# Replacing nanobody side chains at a CUB domain surface

A tryptophan, with its broad indole ring, was the most distinctive residue of this site, which also included a glycine-rich stretch and a pair of prolines. The target was a CUB domain-containing protein from Rhabditida, possibly a single domain of it, and the binder was a nanobody (VHH).

Target sequence: MTFEGCGGELKAEDYWQTLVSPPGKNINCYWRIKAPEGSRVRFRLSDGEFPCSYGCQSYVEIKHKLDLRLTGFRSCCYRPKEDTLSDGSQILIIFHPNGRSARFTLRYIRQP

Starting design: EVQLVESGGGLVQAGGSLRLSCVASGISIKNSNMAWYRQPPGNERDWVATIGSDSTNYADSVKGRFTVSRDNAKNTLYLQMNSLEPEDTATYYCWDQNRAIWGQGTLVTVSS

A model of the two together, with the target as the first chain:
């Protein structure tokens, strides 16, 4: 399995920034958002729509905990609305529309 | 005003090459997460390639044939397309992910 999709590496800065989901149904996108060591990343989904026919098949998941085996912040079927703070200096973002018309807007910022 | 303007499309025989350009005005694309998408006739827009500050990624269908690059001095994103196939026929669009801005597209037609 490869994490080389339509994503990339982004830097969290000291102002609110935006990541908008790319269009496409048959894509898998992976982003890493990094803050300087000693800082953390605060984020929220300001918008999102995920088709919910037959359960959680289309989603965005944000790995923000130190233990990557844990399911982090995931939006499928409905958009969680809380600001969330990463455990460390980075978050990983997994966008899996799974052949469906899914979209999200992520806001993020460096948290010293 | 902010614009992305693609150029370089045209008619080319299978096996040929083209280089697409996307010139940005009103913004700097330096350090932006930029991408190329394409829309084959009668189909949805598909992801082709992404270039970030330290990374490039490609769709499986174009790996080894296409190269994305940017020239910060000219504020221009490029897509070098080699070994073109009829299935590469599409309108190619430039996308600035950080600002959610599309270009107008440039048509590439690959004939047998």
């Amino acid at each position: 399995m490869t994490f080389e999709g339509c994503g990339g590496e982004l830097k969290a800065e000291d102002y609110w920034q935006t990541l908008v989901s790319p269009p496409g149904k048959n894509i898998n996108c992976y982003w890493r958002i990094k803050a300087p060591e000693g800082s953390r990343v605060r984020f929220r989904l300001s918008d999102g729509e995920f088709p919910c026919s037959y359960g959680c098949q289309s989603y965005v998941e944000i790995k923000h905990k130190l233990d990557l085996r844990l399911t982090g912040f995931r939006s499928c079927c409905y958009r969680p609305k809380e600001d969330t703070l990463s455990d460390g200096s980075q978050i990983l973002i997994i966008f899996h529309p799974n052949g469906r018309s899914a979209r999200f807007t992520l806001r993020y910022i460096r948290q010293p | 005003e902010v614009q992305l303007v693609e150029s370089g499309g045209g008619l080319v025989q299978a096996g040929g090459s083209l280089r697409l350009s996307c010139v940005a005005s009103g913004i700097s694309i330096k350090n932006s997460n930029m991408a190329w998408y394409r829309q084959p006739p009668g189909n949805e827009r598909d992801w082709v390639a992404t270039i970030g500050s330290d990374s490039t990624n490609y769709a499986d269908s174009v790996k080894g044939r296409f190269t994305v690059s940017r020239d910060n001095a000219k504020n221009t994103l490029y897509l070098q397309m080699n070994s073109l196939e009829p299935e590469d026929t599409a309108t190619y669009y430039c996308w600035d992910q950080n600002r959610a801005i599309w270009g107008q597209g440039t048509l590439v037609t690959v004939s047998s």

Every structure and outcome here reflects a computed view of the interface, and none was measured in a laboratory. Residues are numbered sequentially along each chain rather than by an antibody scheme. A script made each trial's replacements in the best binder so far, called the reference.

At the start, binder Asn33 in CDR1 rested against target Leu10, and Asn57 in CDR2 hydrogen-bonded to the backbone of target Gly5. In CDR3, Gln97 lay against target Leu19 and hydrogen-bonded to target Trp31. The framework added aromatic contacts and salt bridges.

## Trial 1: p.Asn33Thr/p.Ser53Gln/p.Asn57Arg

These replacements ranked lower than the starting design. They altered the side chains facing target Leu10, Glu9 and Gly5, respectively. The variant could not be placed reliably, so no new contacts were available to explain the decline.

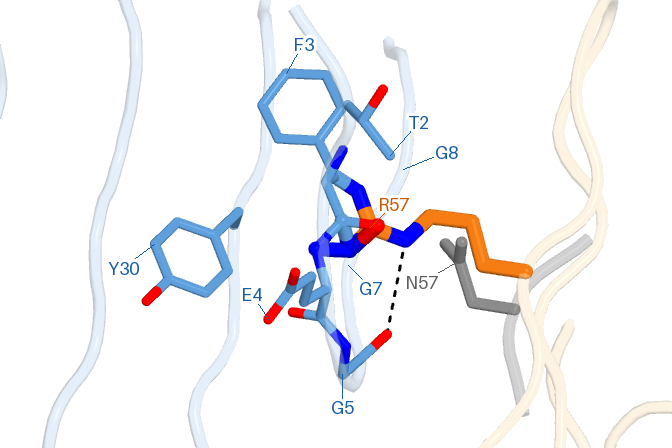
The p.Asn57Arg replacement, with the old side chain gray, the new one orange, and target residues including Phe3, Gly5 and Tyr30 blue. The close-ups each come from a single predicted structure, whose polar contacts are dashed; the text counts only contacts that most of the models share.

## Trial 2: p.Asn33Ala/p.Ser53Gly/p.Asn98Arg

The predicted effect was negative. Alanine offered less surface to target Leu10, glycine made CDR2 more flexible, and a long, charged arginine replaced an asparagine that had grazed target Thr18. With the pose uncertain, none could be singled out.

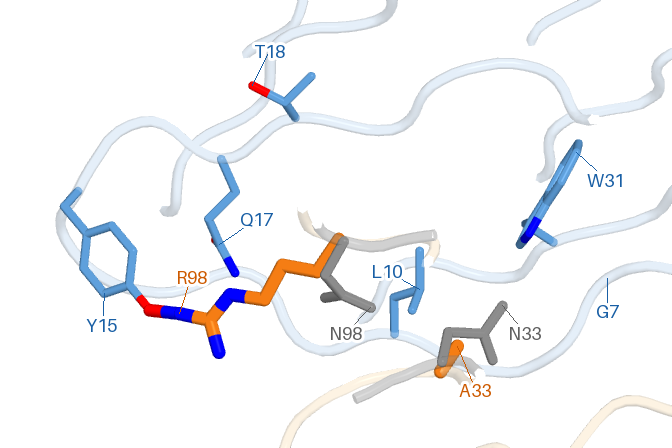
The p.Asn98Arg/p.Asn33Ala replacements with target Leu10, Tyr15 and Thr18.

## Trial 3: p.Ser53Ala/p.Asn57Lys/p.Asn98His

This combination was inferior by the score, and the starting design remained the reference. Binder Ser53 and Asn98 had made only faint contacts, whereas Asn57 had bonded to target Gly5. Whether lysine could take over that bond was unclear, because no dependable pose emerged.

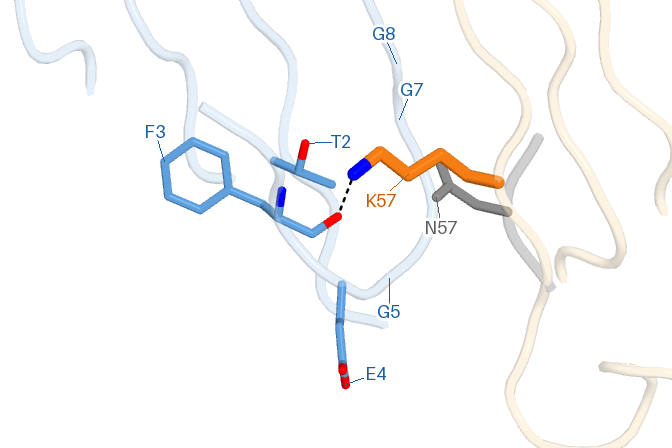
The p.Asn57Lys replacement with target Phe3, Glu4 and Gly5.

## Trial 4: p.Asn33Leu/p.Thr50Ser

This pair ranked far higher and became the reference. Binder Leu33 kept the contact with target Leu10 and also covered target Gly7 and Gly8. Where Thr50 had only brushed target Cys6 and Gly7, Ser50 hydrogen-bonded to the Gly7 backbone. Binder Asn57 gained a bond to the backbone of target Phe3.

Glycines leave the main chain accessible, so leucine plausibly supplied a close nonpolar cover while serine, lacking threonine's methyl group, brought its hydroxyl within reach. The trial did not separate their contributions.

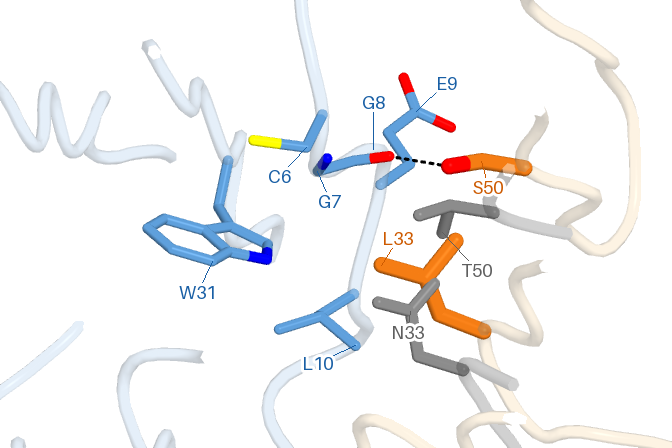
The p.Asn33Leu/p.Thr50Ser replacements with target Gly7, Gly8 and Leu10.

## Trial 5: p.Trp95Leu/p.Asn98Ser

The predicted effect was strongly negative. Binder Trp95 had lightly touched target Val20, but Leu95 held no consistent contact. Ser98, like the asparagine before it, only skimmed the target. The unchanged binder Gln97 lost its hydrogen bond to target Trp31, suggesting that one or both replaced residues had helped shape CDR3.

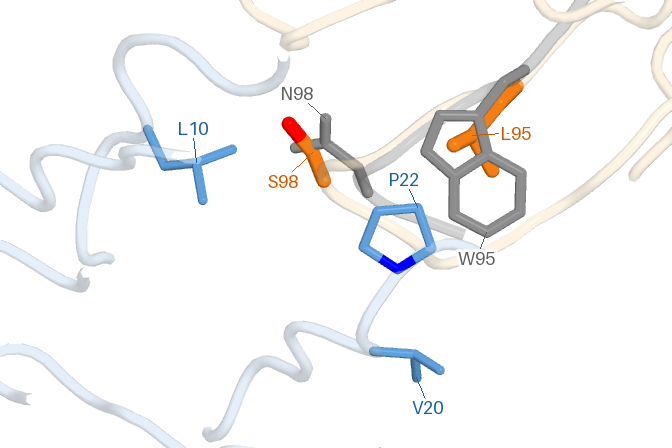
The p.Asn98Ser/p.Trp95Leu replacements with target Leu10, Val20 and Pro22.

## Trial 6: p.Leu33Ala/p.Asn57Arg/p.Asn98Arg

This variant ranked far lower than the reference, and its placement was unresolved. Alanine was probably too short to cover target Gly7, Gly8 and Leu10 as leucine had. However, the binder also gained positive charge and gave up the asparagine bonded to target Phe3 and Gly5.

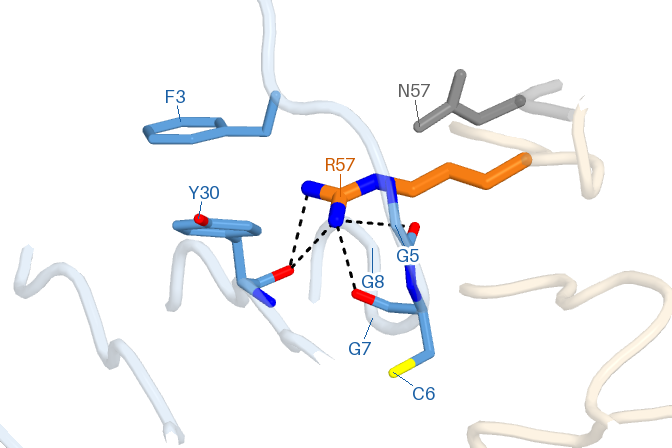
The p.Asn57Arg replacement with target Phe3, Gly5 and Tyr30.

## Trial 7: p.Asn31Asp/p.Leu33Ser/p.Gly52Ser

By the score, this set was far inferior. Binder Asn31 and Gly52 had held no steady contacts, which made the exchange of leucine for a small polar residue beside target Leu10 a natural suspect. There was no reliable pose to check that inference against.

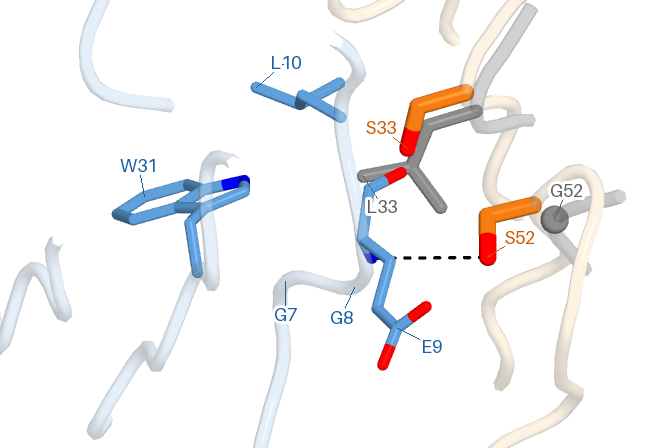
The p.Leu33Ser/p.Gly52Ser replacements with target Gly8, Glu9 and Leu10.

## Trial 8: p.Leu33Asp/p.Ser50Gly

These replacements had a large negative predicted effect and left the pose undetermined. In the earlier arrangement, aspartate would have put a charge against nonpolar target Leu10, and glycine would have lacked the hydroxyl that bonded to target Gly7.

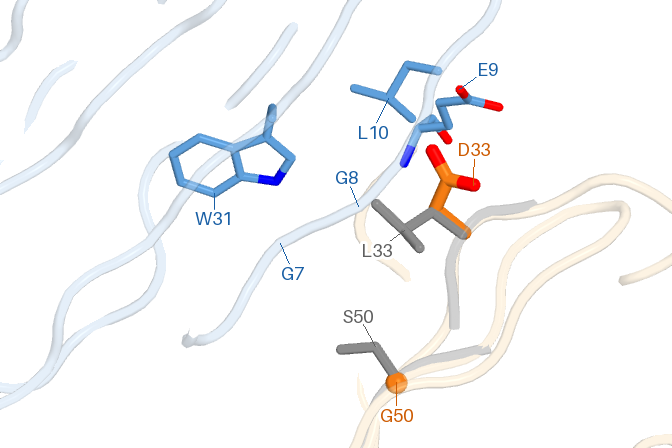
The p.Leu33Asp/p.Ser50Gly variant laid onto the reference pose, with target Gly7, Gly8 and Leu10.

## Trial 9: p.Leu33Ala/p.Gly52Ser/p.Asn98Arg

The design ranked far lower and could not be positioned with confidence. Shortening Leu33 may again have uncovered target Leu10 and the nearby glycines, although the larger side chains at binder positions 52 and 98 could also have contributed.

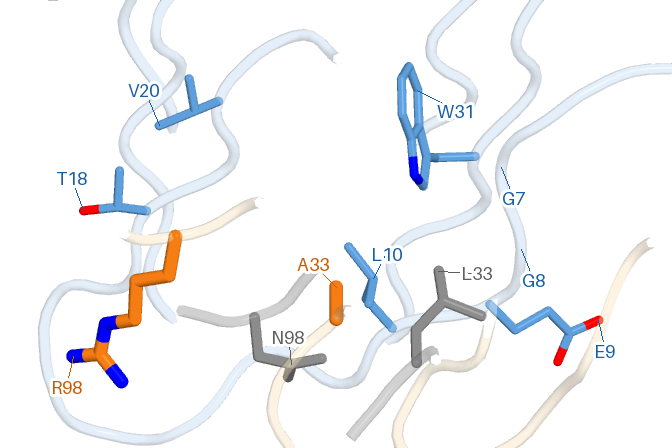
The p.Leu33Ala/p.Asn98Arg replacements with target Gly8, Leu10 and Thr18.

## Trial 10: p.Met34Leu/p.Asn57Arg/p.Gln97Tyr

This set was superior by the score and was carried forward as the reference. Binder Asn57 had bonded to the target backbone at Phe3 and Gly5. Arg57 did so at Gly5, Cys6 and Tyr30, while lying along target Gly7, Gly8 and Tyr30. Arginine's long reach and hydrogen-bond donors seemed well suited to exposed carbonyls.

Binder Tyr97 gave up glutamine's hydrogen bond to target Trp31 but still pressed against that ring and target Leu19. It also reached target Pro22, bonded to the Gly7 backbone and paired main chain to main chain with target Val20. An aromatic ring with a polar tip plausibly matched this mixed surface.

Elsewhere, binder Asp54 gained a salt bridge to target Lys11, Asn98 gained a bond to the backbone of target Thr18, and Leu33 lost its contact with target Gly7. Neither methionine nor leucine at position 34 consistently touched the target.

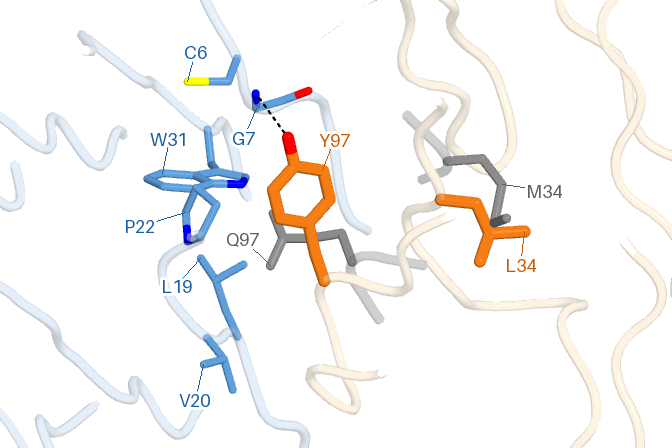
The p.Gln97Tyr/p.Met34Leu replacements with target Gly7, Leu19, Pro22 and Trp31.

## Trial 11: p.Asp54Gln/p.Tyr97Leu

The predicted effect was sharply negative, with no trustworthy pose. Neutral glutamine could not reproduce the salt bridge to target Lys11, and leucine lacked the ring and hydroxyl with which tyrosine had met target Trp31 and Gly7. Either loss might have mattered.

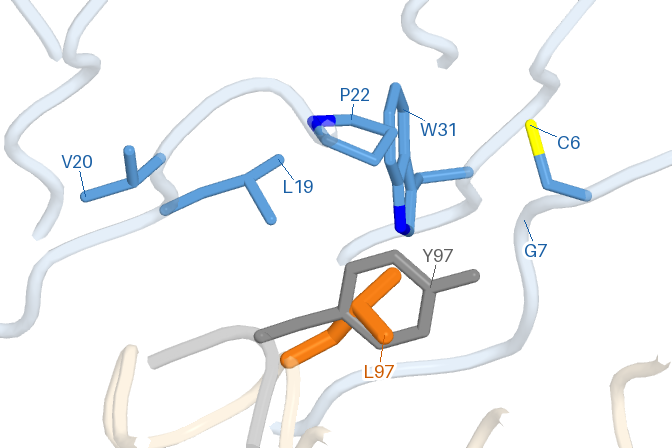
The p.Tyr97Leu replacement with target Gly7, Leu19 and Trp31.

## Trial 12: p.Arg57Asn/p.Tyr97Gln

This double reversion ranked lower. Binder Asn57 retained only the bond to target Gly5, while Gln97 regained its bond to target Trp31 but did not reach Gly7 or Pro22. The links from binder Asp54 to target Lys11 and from Asn98 to target Thr18 disappeared, although binder Glu44 formed a salt bridge with target Lys25. Because Leu34 stayed, the comparison supported Arg57 and Tyr97 as a pair.

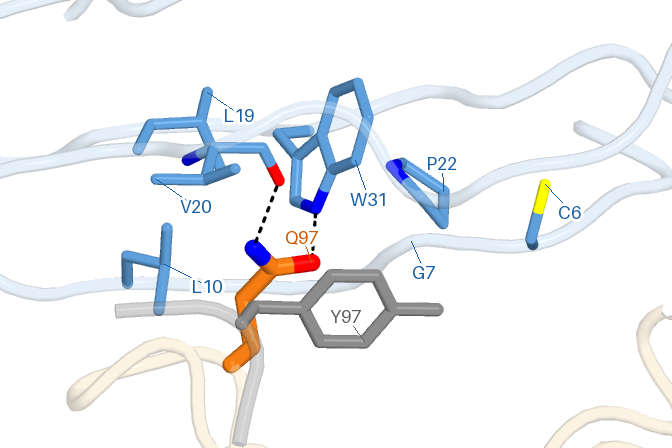
The p.Tyr97Gln replacement with target Leu10, Leu19, Val20 and Trp31.

## Trial 13: p.Gly52Glu/p.Ser53Glu

The paired glutamates were far inferior by the score. Binder Glu53 formed a salt bridge with target Lys11, which serine had simply rested against, but Asp54 lost its own. Glu52 pressed against target Glu9, where glycine had made little contact. The binder thus traded one bridge for another and probably added charge repulsion.

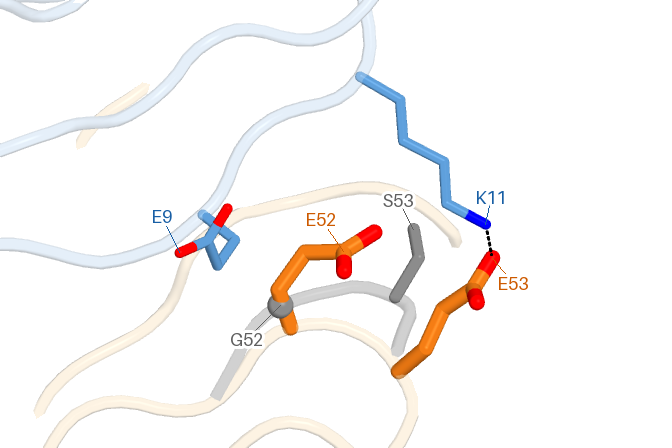
The p.Gly52Glu/p.Ser53Glu replacements with target Glu9 and Lys11.

## Trial 14: p.Gly52Ala/p.Arg57Gly/p.Asn98Thr

This variant ranked much lower. Glycine removed the side chain that had spanned target Gly5, Cys6 and Tyr30, and threonine replaced the asparagine bonded to target Thr18 and Tyr108. Both were plausible costs, but the new pose was too uncertain to interpret.

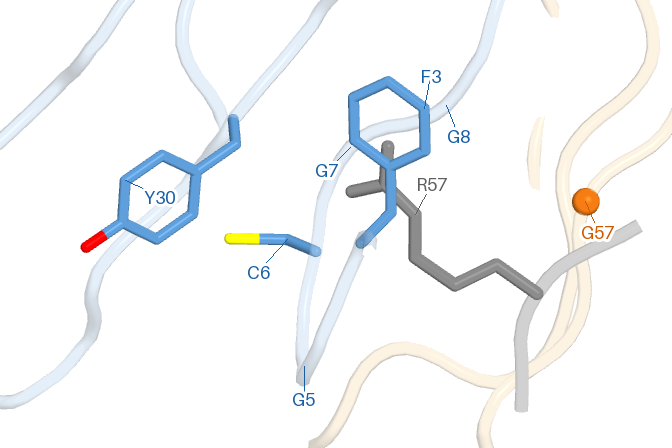
The p.Arg57Gly replacement with target Gly5, Cys6 and Tyr30.

## Trial 15: p.Ser55Asp/p.Tyr97Lys/p.Asn98Asp

A strongly negative predicted effect followed, and no placement was convincing. Judging from the reference, Lys97 would have brought charge among target Leu19, Pro22 and Trp31. Asp55 would have approached the like charge of target Glu9, and Asp98 lacked asparagine's side-chain hydrogen-bond donor.

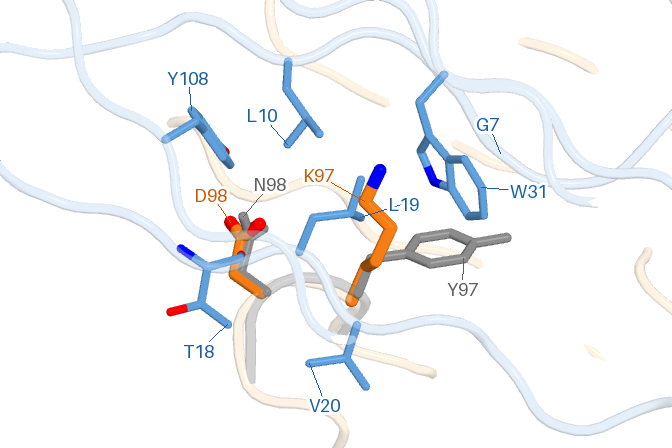
The p.Tyr97Lys/p.Asn98Asp replacements laid onto the reference pose, with target Thr18, Leu19, Trp31 and Tyr108.

## Trial 16: p.Leu33Phe/p.Ser53Pro

The pair ranked far lower, and the binder shifted. Phe33 met target Tyr30 and Leu92 instead of Gly8 and Leu10, while Pro53 lost serine's contact with target Lys11. Binder Ser50, Asp54 and Arg57 lost their links to target Gly7, Lys11 and Gly5, respectively. The ring may have been too bulky, or proline may have distorted CDR2.

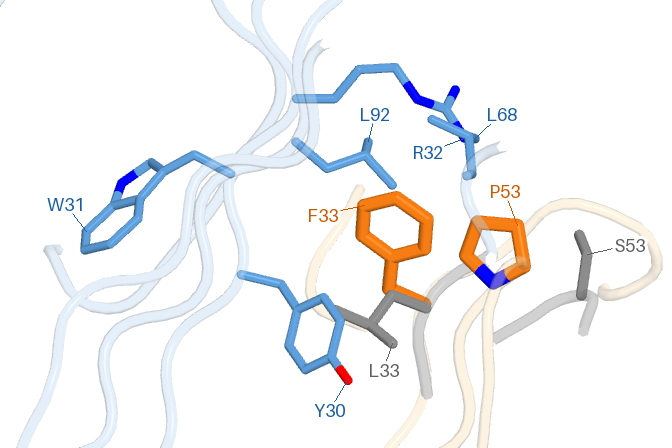
The p.Leu33Phe/p.Ser53Pro replacements, with the old binder laid onto the new pose beside target Tyr30, Trp31 and Leu92.

## Trial 17: p.Asp54Trp/p.Asn98Met

By the score, this design was inferior. Binder Trp54 spread over target Glu9, Leu10, Lys11 and Lys34, and joined binder Ser53 and Ser55 in hydrogen-bonding to Glu9. However, the salt bridge was gone, Met98 exchanged asparagine's hydrogen bonds for contact with target Leu10, and Arg57 lost its bond to target Gly5. The added contacts apparently did not repay these losses.

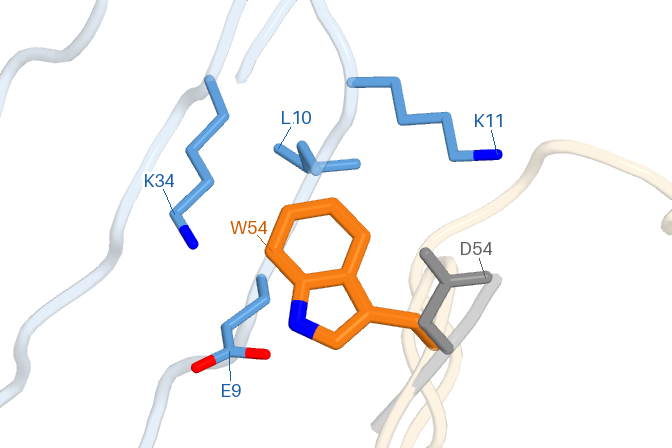
The p.Asp54Trp replacement with target Glu9, Leu10, Lys11 and Lys34.

## Trial 18: p.Leu33Arg/p.Ala59Arg/p.Asn98Phe

The predicted effect was large and negative, and the binder's position was unresolved. Arg33 would have placed charge beside target Leu10, and the Phe98 side chain could not hydrogen-bond to target Thr18 or Tyr108. Binder Ala59 had made no stable contact, so its replacement was hard to assess.

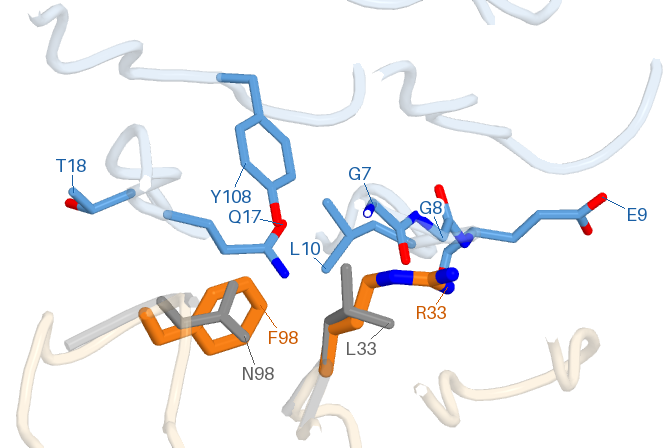
The p.Leu33Arg/p.Asn98Phe replacements laid onto the reference pose, with target Leu10, Thr18 and Tyr108.

## The final design and what the target wants

The best design came from trial 10 and carried p.Asn33Leu/p.Met34Leu/p.Thr50Ser/p.Asn57Arg/p.Gln97Tyr. It ranked far higher than the start, and its interface was predicted with confidence.

Final sequence: EVQLVESGGGLVQAGGSLRLSCVASGISIKNSLLAWYRQPPGNERDWVASIGSDSTRYADSVKGRFTVSRDNAKNTLYLQMNSLEPEDTATYYCWDYNRAIWGQGTLVTVSS

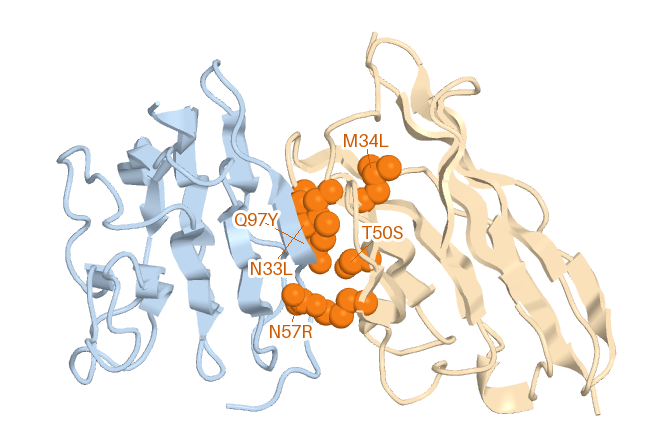
The whole final complex, with the target pale blue, the binder pale orange and side chains that differ from the start as orange spheres.

The predictions favored a binder that hydrogen-bonded to the target's exposed backbone while covering the nonpolar residues beside it. That meant a medium-sized aliphatic Leu33 over target Gly8 and Leu10, a small hydroxyl-bearing Ser50 at target Gly7, a long hydrogen-bond donor in Arg57 along the glycine-rich stretch, and an aromatic Tyr97 against target Leu19, Pro22 and Trp31. Context mattered, since Arg57 also appeared in lower-ranked designs that lacked Leu33.

Around this core, the predictions favored keeping acidic Asp54 opposite target Lys11, the Asn98 amide near target Thr18 and Tyr108, and bulky Trp95 by target Pro22. They disfavored designs with small, charged or aromatic residues at binder position 33, leucine or lysine at 97, proline at 53, or added acids near target Glu9. Every trial combined replacements, so these preferences were better supported in combination than one by one.